Client: The target is the CBM21 domain of GSY2-interacting protein PIG2 from Saccharomyces cerevisiae.

Target sequence: LNLSRGRPVFLQEITLLTGFHNMVIIGKVFVKNIYFDKKIIVRYTWDAWRTFHESECVYFSNANGILPGSNMDIFKFSIDDIHNPNDKDSNISQLEFCIQYLTWGVDRSRKEYWDNNDSANYKID

Starting binder: LNKGDKVELEIEIRLYPGPDDKGEWRMQWAYTLRIFVNGKLYEKFRTHSKKEWKKRVREARKLQ

Predicted complex (target, then binder):
Amino acid sequence: LNLSRGRPVFLQEITLLTGFHNMVIIGKVFVKNIYFDKKIIVRYTWDAWRTFHESECVYFSNANGILPGSNMDIFKFSIDDIHNPNDKDSNISQLEFCIQYLTWGVDRSRKEYWDNNDSANYKID
Amino acid sequence: LNKGDKVELEIEIRLYPGPDDKGEWRMQWAYTLRIFVNGKLYEKFRTHSKKEWKKRVREARKLQ
């Protein structure tokens, strides 16, 4: 089971639930342990990248239960949006996003990786 | 469904790893539509087909 194809960061899963009052978007990301200091940012847009927003992921757990021996962790993010899908004046917009992984070593080495779904980004209608 | 019924929709879109029709583990989309009539669950529709889900959502919105 090699879902990563060798990538140091990639989306595990995402759930978008819209309904009664607001939109709830929660996702999880696999992250390879390269250095101890990490920053995982989800960049997302509702307007085809005319503007974008960022959500920082927080550590959730190691990935040993799903990816044994991989030396990966799971990070969790949420996207808060006050879009009311039951409002007749609201249109559901397409969410597009990608994931940035920054990590730093003790010698100030910096590495940057992306999961952008093979340059197409993730898109949810 | 009666005239004056309150129809509400709940949409869930999930992307997750799982076995496909051939048993291969890959990222898959799952689309769920829940239709509530007067606060009670009336119908639940779930598919891996974005096309079928969009069609069903359009039909359900006509009930609102």

Consultant: All structures and binding outcomes here are computed predictions, not measurements.

Client: The first trial changes the binder by Y16V. What happens?

Consultant: It is predicted to be harmful. Y16, on the binder's first strand, only grazes target Q12 and E13, yet with valine the binder has no reliable placement. Such light contacts do not explain the loss. The starting design remains the parent, the best so far.

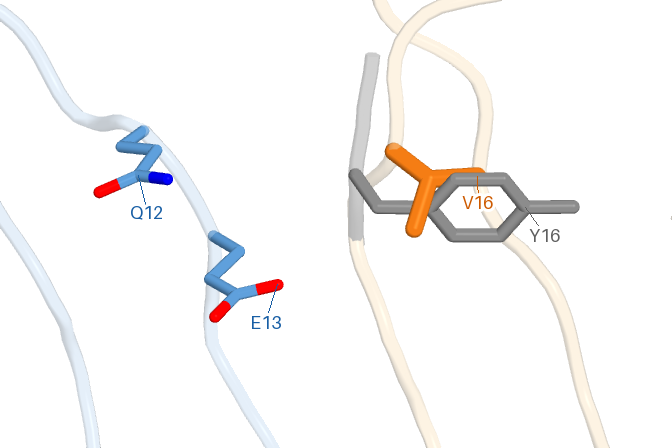
Y16V is shown with the old side chain gray, the new one orange, and target Q12 and E13 blue. Throughout, dashed lines are the polar contacts of just the one model drawn; the description keeps to bonds found in a majority of the models.

Client: What about E8M, W25N and W29Q together?

Consultant: The set is predicted to be harmless, with no gain, so the parent stays. Binder M8 rests against target F20 as glutamate did. On the second strand, N25 gives up most of tryptophan's contact with target L1 and L3, while Q29 trades contact with target I124 for a hydrogen bond to the D125 backbone. Binder L15 now reaches target I124, which may compensate.

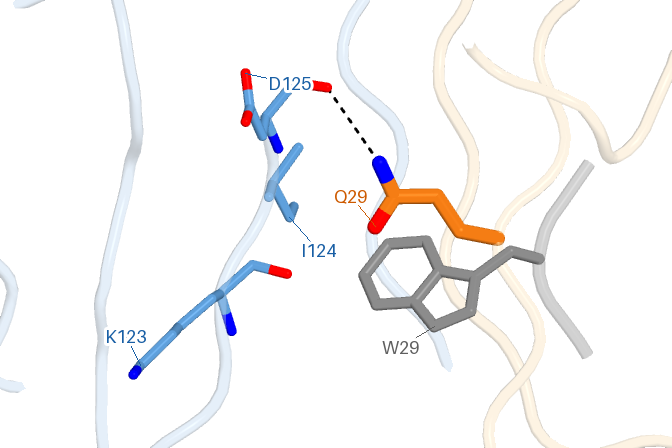
W29Q is shown with target K123, I124 and D125.

Client: And Y16K?

Consultant: Lysine is predicted to be harmless, and is not kept. It lies against target E13, while binder F36 loses target F20. Since lysine is tolerated where valine is not, side-chain length or branching may matter more than an aromatic ring.

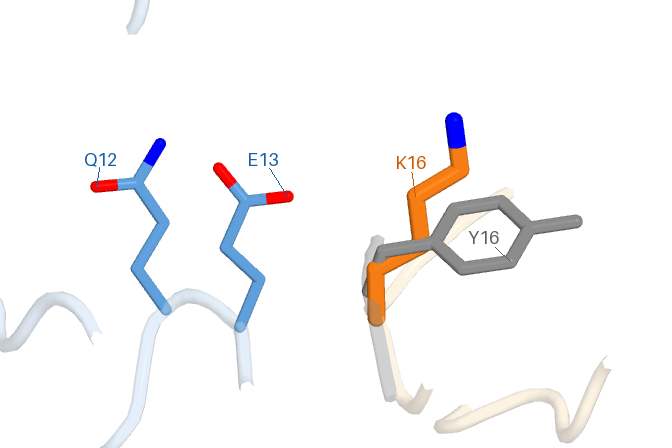
Y16K is shown beside target Q12 and E13.

Client: How does Y16F fare with W25F?

Consultant: This pair is predicted to be harmless, leaving the parent in place. Binder F16 skims target Q12 and E13 as tyrosine did. Binder F25 keeps the hydrophobic contact with target L1 and L3 and adds a backbone hydrogen bond to N2, without an overall gain.

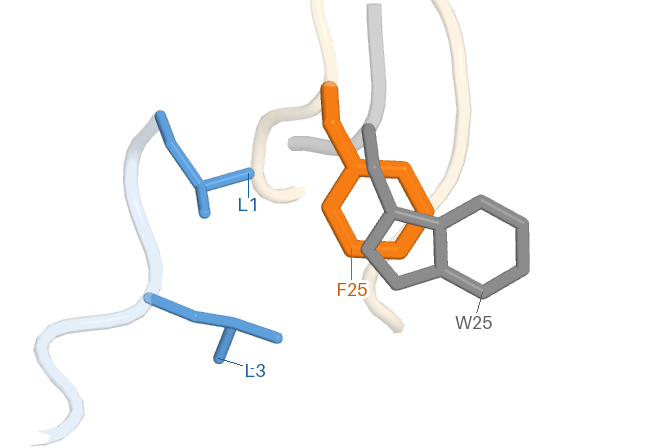
W25F is shown with target L1 and L3.

Client: What comes of L9Y, E10R and K50Y?

Consultant: Together they are predicted to be harmful, and are dropped. In the parent, L9 brushes target T18 and G19, E10 lies against target L17, and the helix residue K50 forms a salt bridge with target D125. The variant has no dependable bound arrangement, and no single change can be blamed.

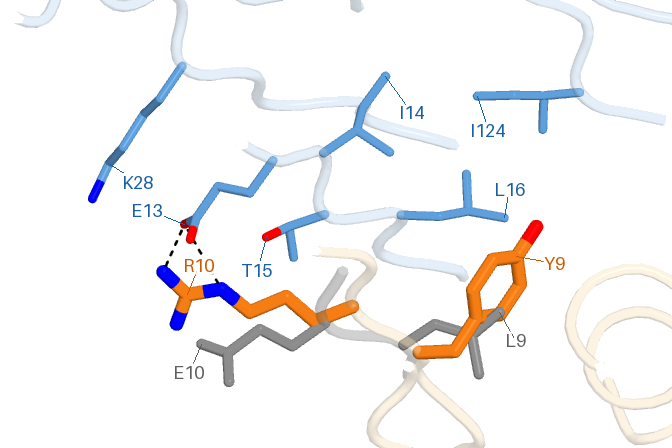
E10R and L9Y are shown with the old binder laid onto the new pose, alongside target E13 through L16, K28 and I124.

Client: What does R26I do?

Consultant: It is predicted to be harmless. Neither side chain at this second-strand position holds a steady target contact, which probably explains the indifference. The parent is unchanged.

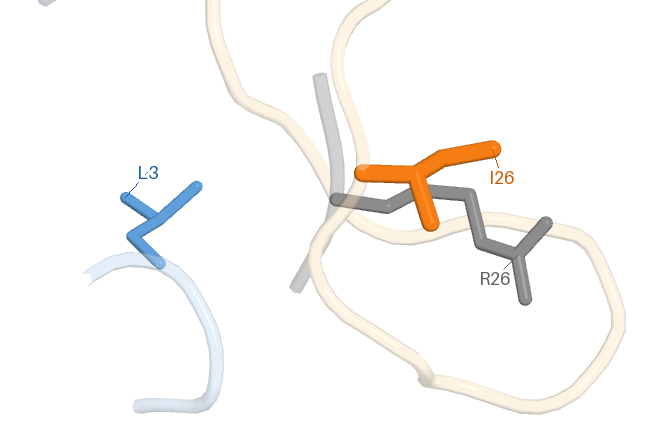
R26I is shown with target L3.

Client: And E10W alone?

Consultant: That change is predicted to be harmful, so E10 stays. Glutamate lies against target L17, whereas tryptophan leaves the binder's placement uncertain. The large ring may fit poorly beside the paired strands, though that is an inference.

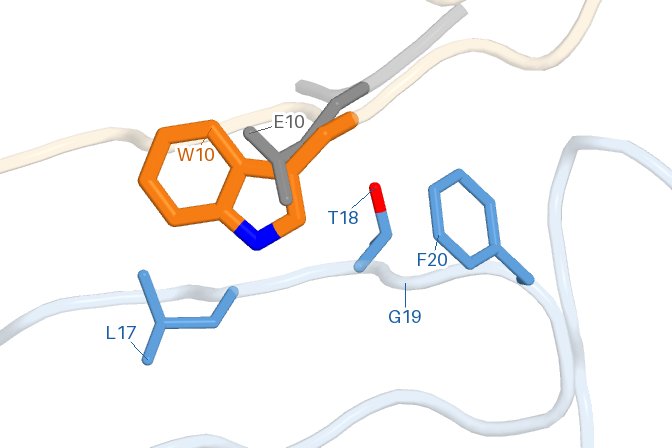
E10W is shown with target L17, T18, G19 and F20.

Client: How about I11L, W25F and T47S?

Consultant: The combination is predicted to be helpful and becomes the parent. Binder L11 keeps isoleucine's backbone hydrogen bond with target T18. Binder F25 contacts target L1, where tryptophan also reached L3. Position 47, on the binder's third strand, has no lasting target contact before or after. These contacts do not explain the gain, and the credit belongs to the group.

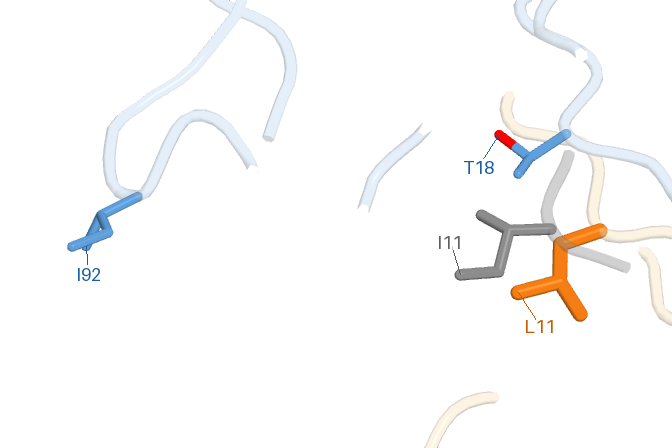
I11L is shown with target T18 and I92.

Client: What happens with Y16F and W29T on that parent?

Consultant: They are predicted to be helpful, and both carry forward. Binder F16 still only grazes target Q12 and E13, and T29 loses tryptophan's contact with target I124. Elsewhere, binder L15 gains target L11, binder M27 meets target Y122, and binder K50 hydrogen bonds to the backbone of target D125. Removing the bulky ring may let its neighbours settle, but neither change is isolated.

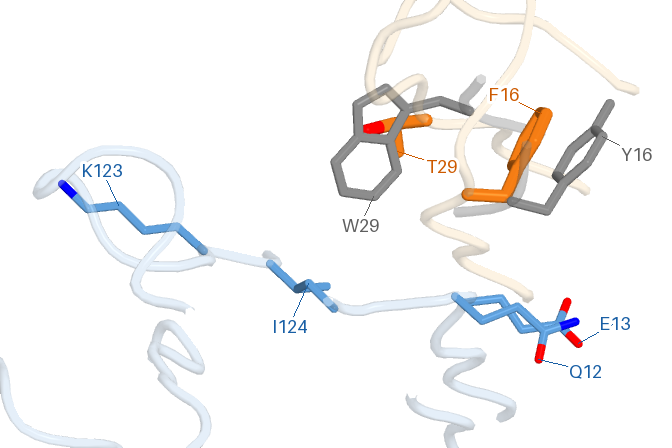
Y16F and W29T are shown with target Q12, E13, K123 and I124.

Client: And P17L?

Consultant: Leucine is predicted to be helpful here, and joins the parent. Binder P17 only brushed target Q12. Leucine makes a backbone hydrogen bond with it and nestles against target L3 and F10, while binder F16 now leans on target E13. Proline lacks a backbone NH, so replacing it plausibly extends the strand pairing as well as covering a hydrophobic patch.

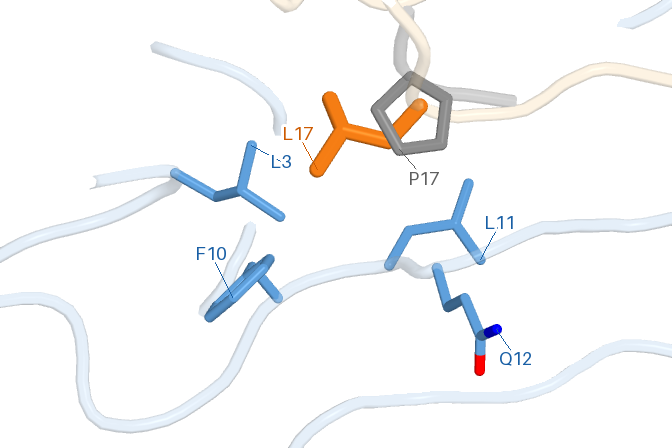
P17L is shown with target L3, F10, L11 and Q12.

Client: What if F25W restores the tryptophan?

Consultant: The reversal is predicted to be harmless, and the parent keeps F25. Tryptophan touches target L1 and L3 more lightly than phenylalanine does, so its extra size seems to offer nothing.

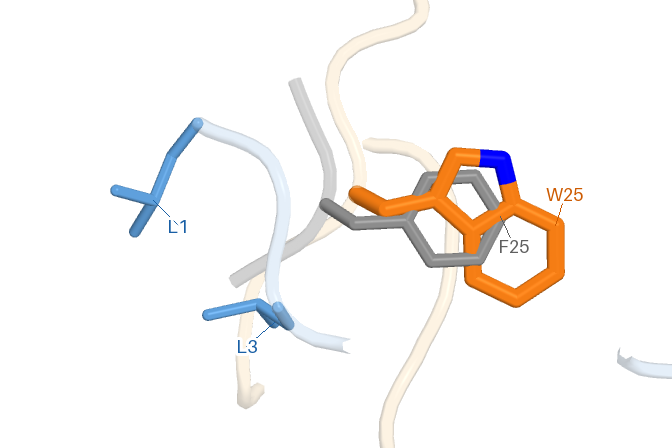
F25W is shown beside target L1 and L3.

Client: How do R26G, Q28V and A30T fare?

Consultant: These second-strand changes are predicted to be harmless, and are not adopted. None of the old side chains steadily contacts the target, and among the new residues only G26 grazes it, at R5. Binder F25 gains a backbone hydrogen bond to target R5, with no net benefit.

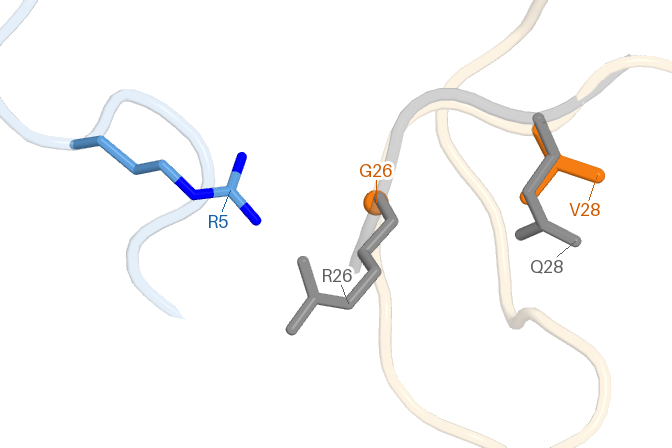
R26G and Q28V are shown with target R5.

Client: What about L11T with F25L?

Consultant: The pair is predicted to be harmless, and the parent stands. Binder T11 loses leucine's packing against target T18 but keeps the backbone hydrogen bond, which may be what matters there. Binder L25 still covers target L1 and L3, suggesting that a ring is unnecessary.

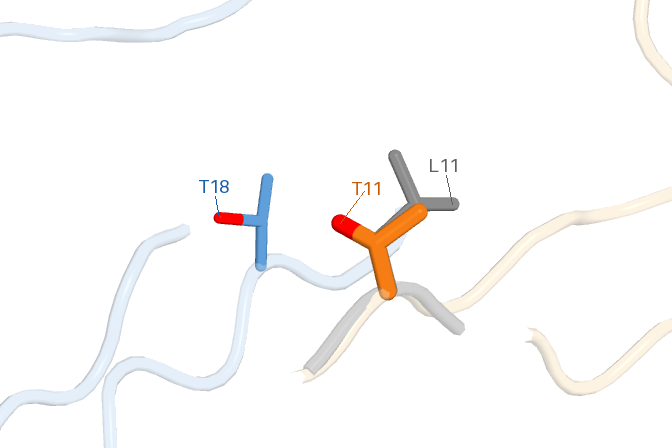
L11T is shown with target T18.

Client: And E10L with K50N?

Consultant: This trial is predicted to be harmless, and neither change is kept. Binder L10 only skims target L17, where glutamate sat closely, and binder N50 loses the salt bridge and hydrogen bond to target D125. Neither charge appears essential, which fits bulk being the trouble with E10W.

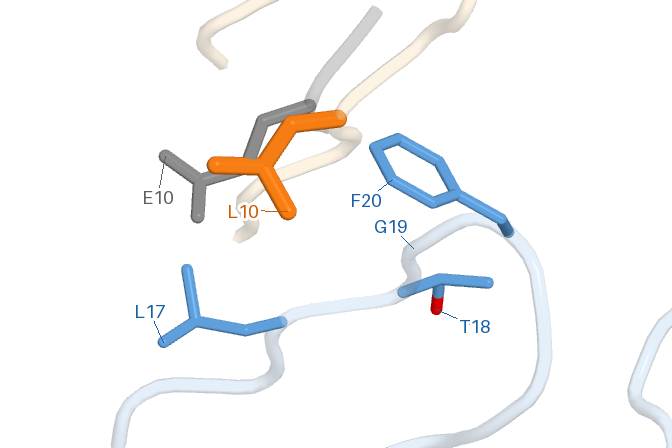
E10L is shown with target L17, T18, G19 and F20.

Client: Which design is best overall?

Consultant: The parent formed by adding P17L, which also carries I11L, Y16F, W25F, W29T and T47S. It is predicted to bind far better than the start, with a confidently modelled interface.

Final binder: LNKGDKVELELEIRLFLGPDDKGEFRMQTAYTLRIFVNGKLYEKFRSHSKKEWKKRVREARKLQ

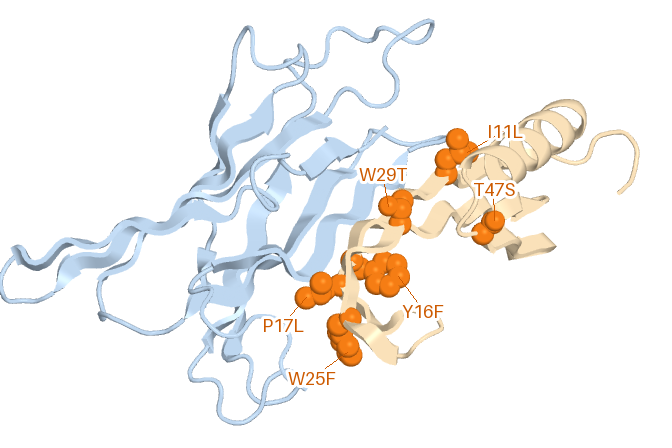
The final complex is shown with the target pale blue, the binder pale orange, and side chains that differ from the start as orange spheres.

Client: What does this target want from a binder?

Consultant: The predictions favor a strand paired along the target's own, with binder positions 11, 13, 15 and 17 making backbone hydrogen bonds to target T18, L16, I14 and Q12, respectively. The clearest single lesson is leucine rather than proline at binder position 17, where it also reaches target L3 and F10.

Hydrophobic side chains flank that pairing. Binder I13 meets target I124, binder L15 and M27 meet target L11, and binder F36 meets target F20. Binder R14 adds a salt bridge with target E13. These binder positions are never varied, so their preferences are only inferred. At binder position 25, phenylalanine or leucine suits target L1 and L3, while position 29 needs no large ring and the K50 salt bridge looks dispensable.

The predictions disfavor valine at binder position 16, where phenylalanine, tyrosine and lysine are accepted, and tryptophan at position 10, where glutamate and leucine are accepted. They also argue against combining L9Y, E10R and K50Y.